Binder mutations at a helical site on a Thermoleophilia DUF4345 protein

A glutamate lies among aromatic and aliphatic side chains on the helical surface of the target, a DUF4345 domain-containing protein from Thermoleophilia. Several arginines border this patch, where a 67-residue minibinder is placed. All structures and outcomes here come from evaluating computer models of the complex, not from measurement.

Target sequence: MSPADSVPPWIPRMFRAAGVANWLIAAPSMLAPRRSAEVLGAKPPSPPFPMQAWAGMAFMFGFMFQEIAADPLGKRALIRYAWAEKLVSALAISRGFRDGQAPLSSFVLLTLSDWAMIAPFMLAQRRLDQIAAGDTPAAPDQPPAPPAR

Starting binder: MSEEVKKKAEEVAEAIAKSDDDDDDDTLNKIFNYAILTFYDDGDDYQYAFFIVYFLLFFHLLIYLKK

Computed backbone of the complex, before any changes:
Amino acid sequence: MSPADSVPPWIPRMFRAAGVANWLIAAPSMLAPRRSAEVLGAKPPSPPFPMQAWAGMAFMFGFMFQEIAADPLGKRALIRYAWAEKLVSALAISRGFRDGQAPLSSFVLLTLSDWAMIAPFMLAQRRLDQIAAGDTPAAPDQPPAPPAR
Amino acid sequence: MSEEVKKKAEEVAEAIAKSDDDDDDDTLNKIFNYAILTFYDDGDDYQYAFFIVYFLLFFHLLIYLKK
């Protein structure tokens, strides 16, 4: 049995979904930054370049998530960049909310989801590191419950 | 955005460019510390801070992949 056969299916599914989510947020922000800010109730950017720049990089992180989904064991070191990206995004949006530049609805929608993904990403990295080291607990093919207490 | 915060970004970028395999986690922590610094910055342009922090993280990823 190869180590790849031990990878729980929730890991590639989660990263595939995360990649799509990044693309759905980033593409409108790149193409229509002022309209996207208005939809979210945020202060329109002037000039639009900084928003377009970070959105372009967020879009490229979407490809990184898809690479992780395609080969979770081989790409497991990239997962630290995945949860780092969510942490950075959550901090930046929280600053926007603190400064009155983003409404509570945008904060709830974008920031809580970003904060919520950090733990599952870290859990996936830990599980994949265990599998790669040969410390494979006989994990079921279902996702583990989030580490909640 | 203050000139001090801009200089700090340049220092982090130089540390990223010079990093090797042993420095990756330490350099990532510098990116996080910069992100926290921008959270307390008194500037009005959070989109620019967002861009810089994303750039530092993306640059670190590219340097890591080059290795």
């Amino acid at each position: 049995m190869s180590p790849a056969d031990s990878v729980p299916p929730w890991i590639p599914r989660m990263f595939r979904a995360a990649g799509v989510a990044n693309w759905l947020i980033a593409a409108p922000s790149m193409l229509a930054p002022r309209r996207s800010a208005e939809v979210l109730g945020a202060k329109p950017p002037s000039p639009p370049f900084p928003m377009q720049a970070w959105a372009g990089m967020a879009f490229m992180f979407g490809f990184m998530f898809q690479e992780i989904a395609a080969d979770p064991l081989g790409k497991r070191a990239l997962i630290r960049y995945a949860w780092a990206e969510k942490l950075v995004s959550a901090l930046a949006i929280s600053r926007g909310f603190r400064d009155g530049q983003a409404p509570l609805s945008s904060f709830v929608l974008l920031t809580l989801s970003d904060w919520a993904m950090i733990a599952p990403f870290m859990l996936a990295q830990r599980r994949l590191d265990q599998i790669a080291a040969g410390d494979t607990p006989a994990a079921p093919d279902q996702p583990p419950a989030p580490p909640a207490r | 955005m203050s000139e001090e915060v801009k200089k700090k970004a340049e220092e982090v970028a130089e540390a990223i460019a010079k990093s090797d395999d042993d420095d990756d986690d330490d350099t990532l922590n510098k990116i996080f510390n910069y992100a926290i610094l921008t959270f307390y910055d008194d500037g009005d342009d959070y989109q620019y801070a967002f861009f810089i922090v994303y750039f530092l993280l993306f640059f670190h990823l590219l340097i890591y992949l080059k290795k």

In the starting model, the binder's third helix lays F50, F51, Y54, L57, F58 and L61 along the site, and Y54 hydrogen-bonds to that glutamate, target E85. The second helix runs from target R80 to R98. Each variant is compared with the parent sequence, the best design up to that point. Residues belong to the binder unless marked as the target's.

1. The first variant combines L28→V, F32→A, Y46→W and F55→Y. L28 has no stable contact, F32 rests on target W83, A84 and L87, Y46 on target R95, G96 and Q101, and F55 on target M57. It ranks better and becomes the parent sequence. V28 reaches target R80, Y81 and W83, A32 keeps only target W83, and Y55 stays on target M57. W46 gains a hydrogen bond to target D99, which suits its indole NH. The new contacts may outweigh those lost, though no mutation is isolated.

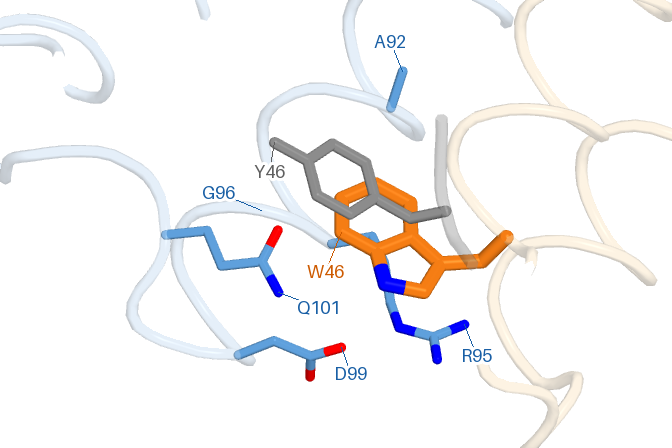
Y46→W near target R95, G96 and D99, with the old side chain gray, the new one orange and target residues blue. The close-ups each come from a single predicted structure, whose polar contacts are dashed; a bond that most other predictions lack is treated as absent in the text.

2. D24→S, F50→L, Y55→N and L57→I come next. D24 grazes target R80, F50 lies against target W54, L91, A92 and R95, Y55 meets target M57, and L57 sits on target F61, Y81, A84 and E85. The variant ranks far worse, and its placement is unreliable. Removing two aromatic rings and reshaping the leucine may spoil the third helix's fit.

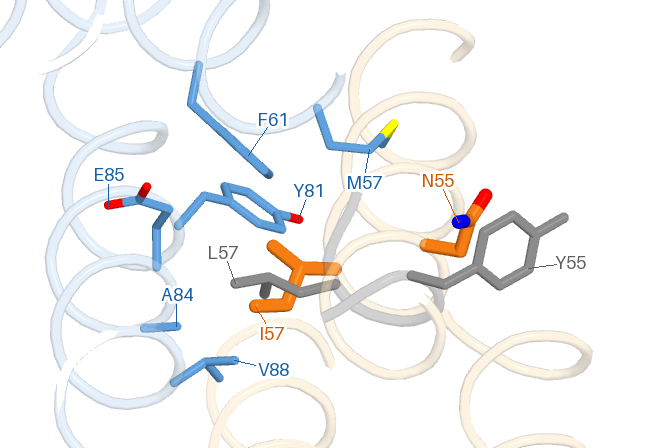
L57→I and Y55→N with target M57, F61, Y81 and E85.

3. A35→V, L57→M and F58→A alter contacts with target V88, the patch around target F61 and A84, and target M57, M60 and F61, respectively. This variant underperforms badly in silico and yields no trustworthy pose. Alanine could leave a gap where the phenyl ring lay, but the other mutations may contribute.

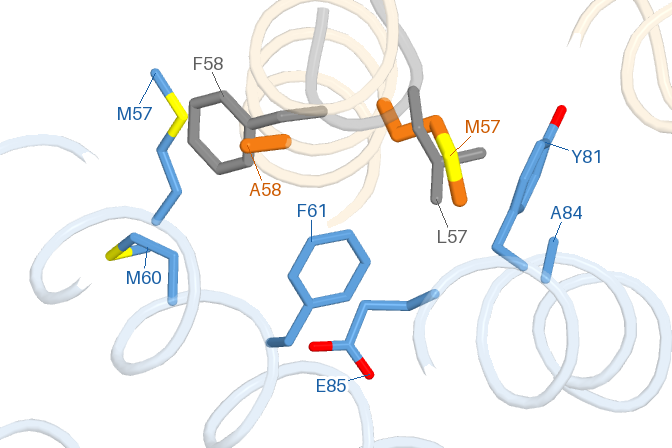
L57→M and F58→A with target M57, M60, F61 and Y81.

4. E10→A, D21→E, Y40→L and F59→Q replace residues with no lasting hold on the target. The result is predicted to bind better and is carried forward. The new side chains also stay off the interface, while G43 gains a backbone hydrogen bond to target R95, W46 regains target Q101, and A35 loosens from target V88. Any benefit is probably indirect.

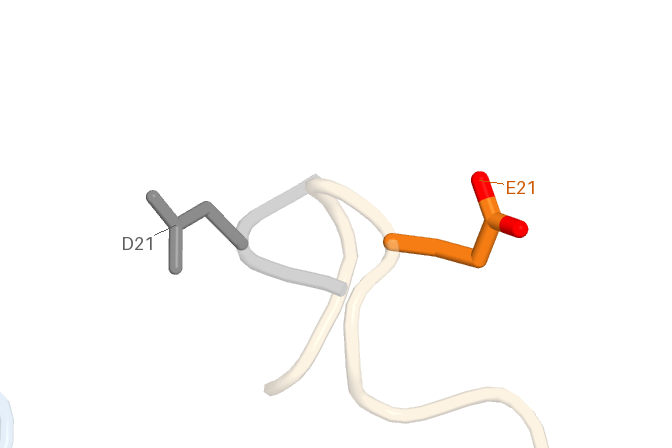
D21→E, with no target residue close enough to draw.

5. This variant carries D24→S, V28→L, L57→Q and L61→A. D24 and V28 adjoin target R80, while L57 and L61 share target F61 and Y81, with L61 also reaching target M64. It ranks much worse. S24 hydrogen-bonds to target R80 and Q57 to the backbone of target Y81, but L28 misses target W83 and A61 loses target F61 and M64. The polar gains apparently cannot replace the nonpolar packing.

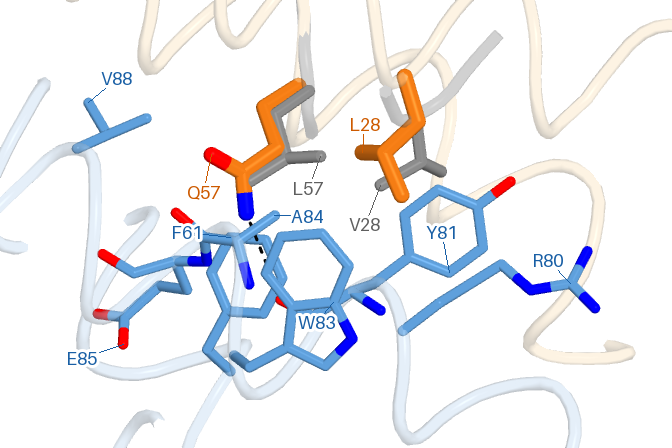
L57→Q and V28→L with target F61, R80, Y81 and W83.

6. D25→E, L57→I, F58→P and L65→I affect a salt bridge to target R80, two contacts around target F61, and a faint touch on target L78. Predicted binding is far worse. The salt bridge disappears, I57 loses target A84 and E85, P58 loses target M60, and I65 makes no regular contact. Proline, lacking a backbone NH, may also distort the helix.

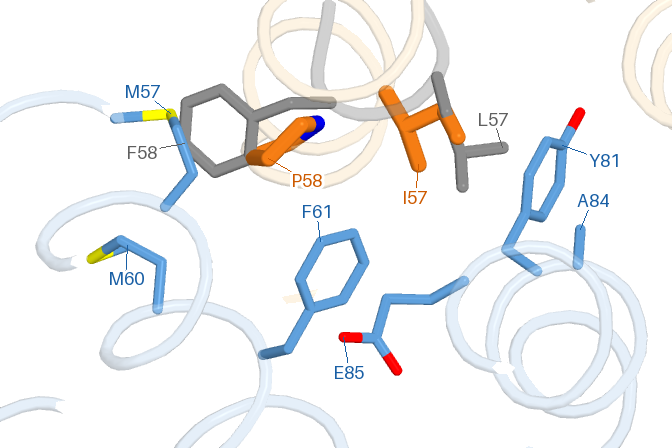
L57→I and F58→P with target M57, M60, F61 and A84.

7. F39→K joins Y55→W, F58→R and L61→M. F39 lies against target L91, S94 and R95, and the other three line the stretch from target M57 to M64. The combination underperforms in silico by a wide margin. W55 and M61 keep their predecessors' partners, but K39 packs only against target L91, and R58 loses target M60. Positive charges probably fit poorly beside the target's arginines and methionines.

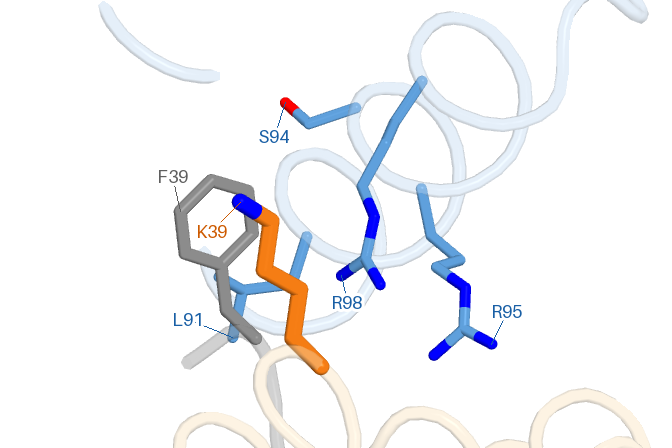
F39→K with target L91, S94, R95 and R98.

8. Of the residues changed by D23→T, N29→K and L62→M, only N29 brushes the target, at its W83. The variant outperforms the parent sequence in silico and replaces it. None of the new residues holds a contact, and D24 eases away from target R80, so the contacts do not explain the gain.

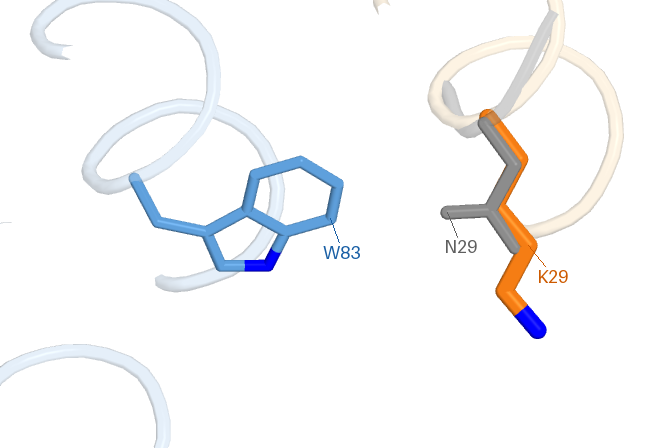
N29→K with target W83.

9. D24→M, D25→Q and F39→Q address both ends of the second helix. D24 skims target R80 and Y81, D25 pairs with target R80, and F39 covers target L91, S94 and R95. The ranking is far worse. M24 remains marginal, and Q25 trades the salt bridge for a neutral hydrogen bond. Q39 keeps its backbone bond to target R95 but packs only against target L91. Losing the charge, the ring or both is the likely cost.

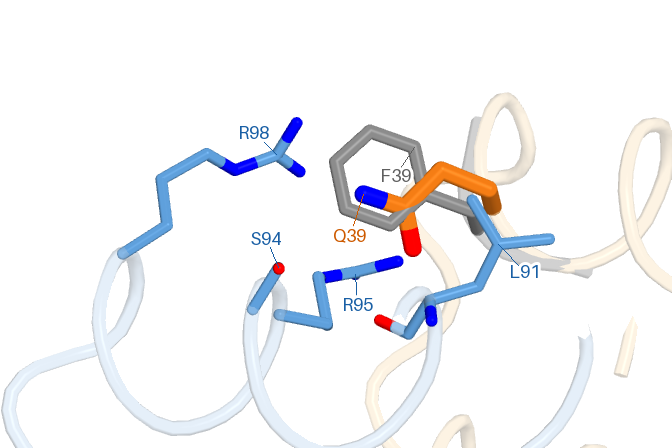
F39→Q with target L91, S94, R95 and R98.

10. D20→N and K67→R change loop residues that make no persistent target contact. This pair ranks better, giving a new parent sequence. Both positions remain off the interface, while D24 settles back against target R80 and Y64 reaches target A77. A small shift in pose may be responsible.

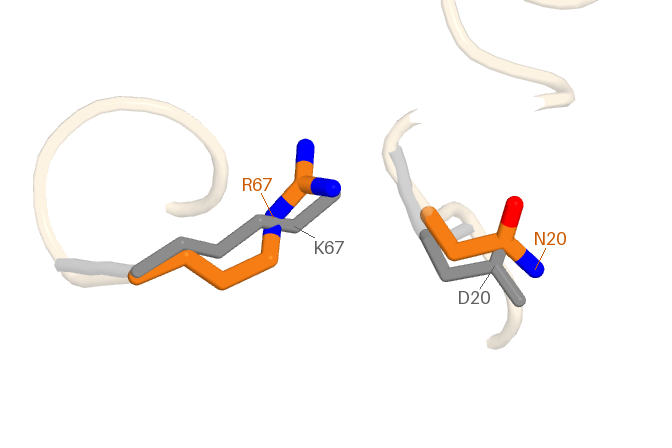
D20→N and K67→R, with no target residue within drawing range.

11. A35→K, T38→I, Y54→F and F58→A are combined. A35 and T38 have only glancing contacts, and F58 covers target M57, M60 and F61. Y54 nestles among target W54, M57, F61 and V88, hydrogen-bonding to target E85 and the backbone of target A58. The variant is predicted to bind far worse, with no dependable pose. Phenylalanine lacks the hydroxyl for those bonds, although F58→A also appears in variant 3 and could be enough to explain the drop.

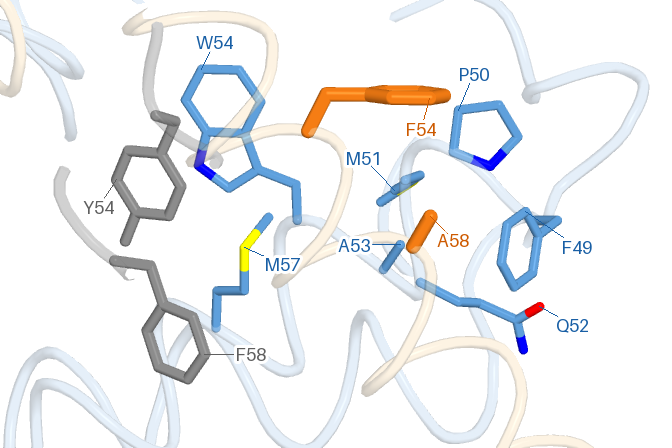
Y54→F and F58→A, overlaid on the parent sequence's pose, with target A53, W54 and M57.

12. A32→G, I36→M and D42→Y alter a contact with target W83, a light touch on target L91 and a salt bridge to target R98. They rank much worse. M36 sits more firmly on target L91, but G32 leaves target W83 and Y42 only skims target R95 and R98. The lost charge pair and glycine's poor helix propensity are both plausible causes.

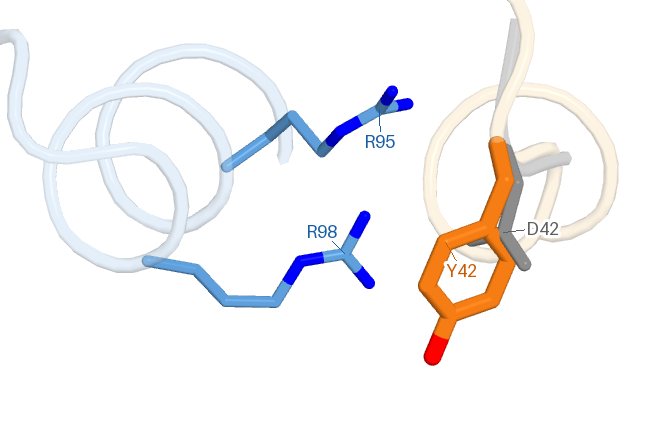
D42→Y with target R95 and R98.

13. The mutations here are A35→S, F50→W, F51→W and L61→I. A35 grazes target V88 and L91, F50 and F51 flank target W54, and L61 meets target F61, M64 and Y81. In silico the variant underperforms severely, and its position on the target is uncertain. Two adjacent indoles may be too bulky for space that accommodates phenyl rings.

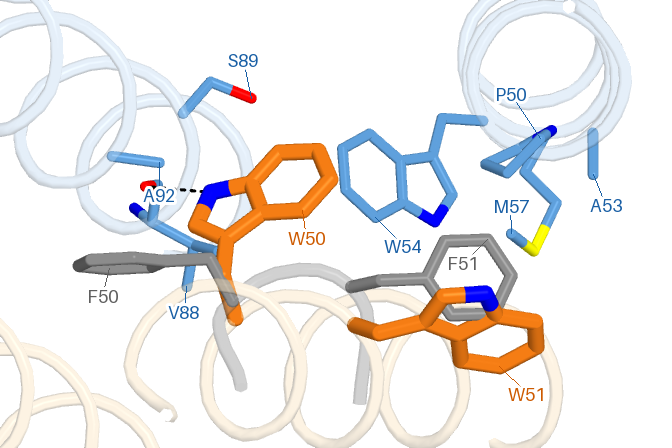
F50→W and F51→W with target A53, W54, M57 and A92.

14. V28→Q, W46→H and Q47→Y follow. V28 rests on target R80, Y81 and W83, W46 spans target R95 to Q101 and bonds to target D99, and Q47 just reaches target Q101. The variant ranks far worse and gives no credible pose. A polar residue at 28 and a smaller ring at 46 could weaken opposite ends of the interface.

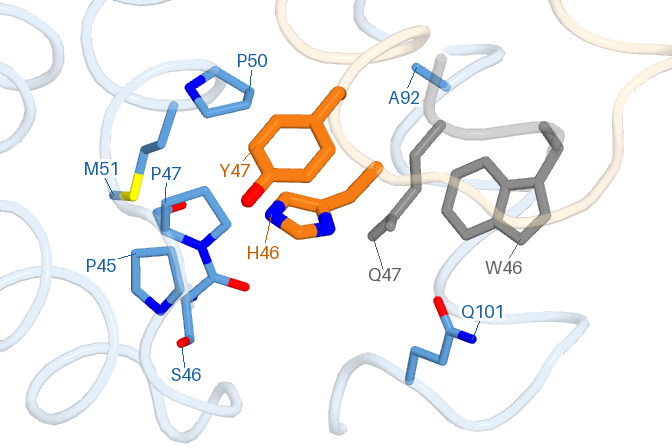
W46→H and Q47→Y, overlaid on the parent sequence's pose, with target P50, M51, A92 and Q101.

15. D24→E and D25→L change the aspartates at target R80, alongside A32→V at target W83 and F58→I at target M57, M60 and F61. Modelled binding is much worse. E24 takes over the salt bridge from position 25 and hydrogen-bonds to target Y81, V32 moves to target A84 and L87, and I58 loses target M60. The relocated charge pair does not rescue the variant, and isoleucine may be too short to replace the ring.

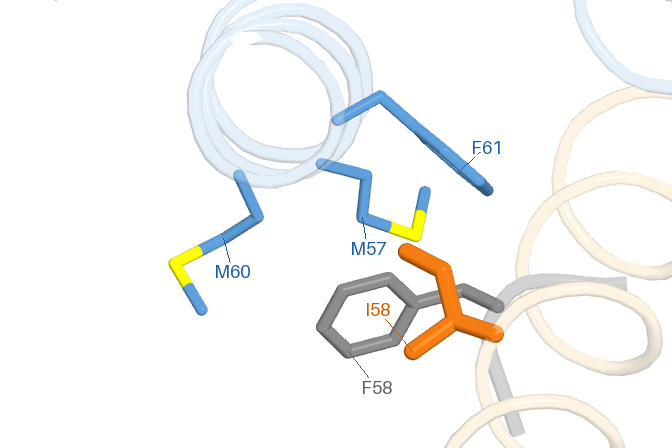
F58→I with target M57, M60 and F61.

16. D24→G, D41→E and F58→N replace residues that respectively lean on target R80, bond through the backbone to target R95, and cover target M57, M60 and F61. This set underperforms heavily in silico. E41 preserves the bond, G24 scarcely meets target R80, and N58 misses target M60. A small amide seems ill suited to this nonpolar patch, though the glycine may also matter.

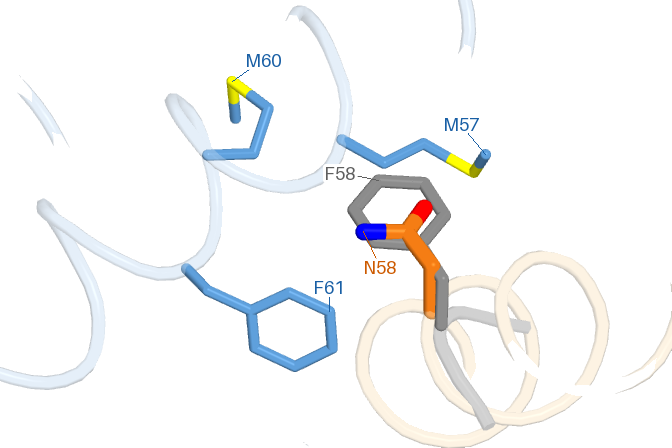
F58→N with target M57, M60 and F61.

17. A35→L enlarges a residue lightly touching target V88 and L91, and L57→E replaces one seated on target F61, A84 and E85. The variant ranks far worse and cannot be placed reliably. A carboxylate beside target E85 would probably be repelled, and leucine at 35 may crowd the interface.

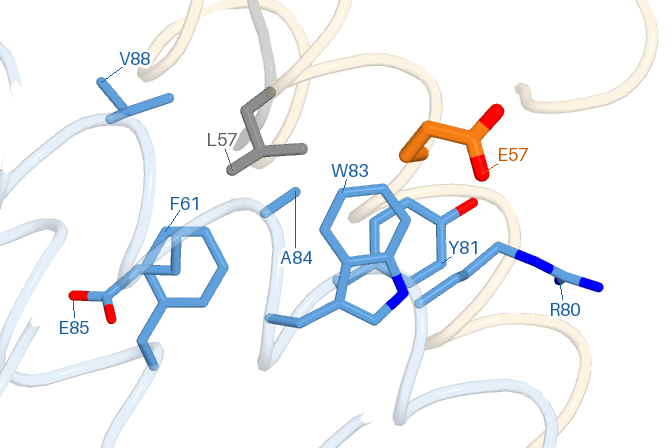
L57→E, overlaid on the parent sequence's pose, with target F61, Y81, A84 and E85.

The best design overall is variant 10, which also carries the mutations of variants 1, 4 and 8. It ranks far better than the starting binder, and its interface is modelled with confidence.

Final binder: MSEEVKKKAAEVAEAIAKSNEDTDDDTVKKIANYAILTFLDDGDDWQYAFFIVYYLLFQHLMIYLKR

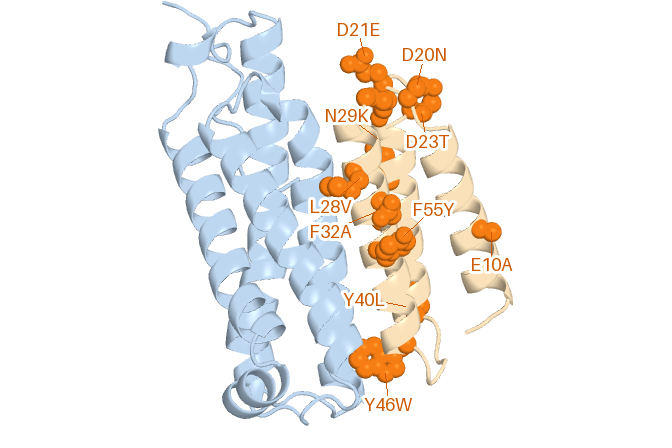
The final complex, with the target pale blue, the binder pale orange and side chains that differ from the start as orange spheres.

Because every variant combines mutations, preferences at single positions are inferences. The predictions favor a nonpolar face on the third helix: F50 and F51 around target W54, leucines at 57 and 61 beside target F61, and Y54 with its hydroxyl available to target E85. They also favor phenylalanine at 58. Every variant replacing it ranks far worse, and each replacement with a usable pose loses target M60.

At the edges, the models favor acidic D25 and D42 opposite target R80 and R98, compact V28 and A32 against target W83, and large aromatics at 39 and 46 near target R95, with W46 bonding to target D99. The predictions argue against charged or polar residues at 39, 57 and 58, reshaping L57, shrinking L61, paired tryptophans at 50 and 51, and proline or glycine in the contacting helices. Once the interface is in place, they favor preserving it and varying the positions outside it.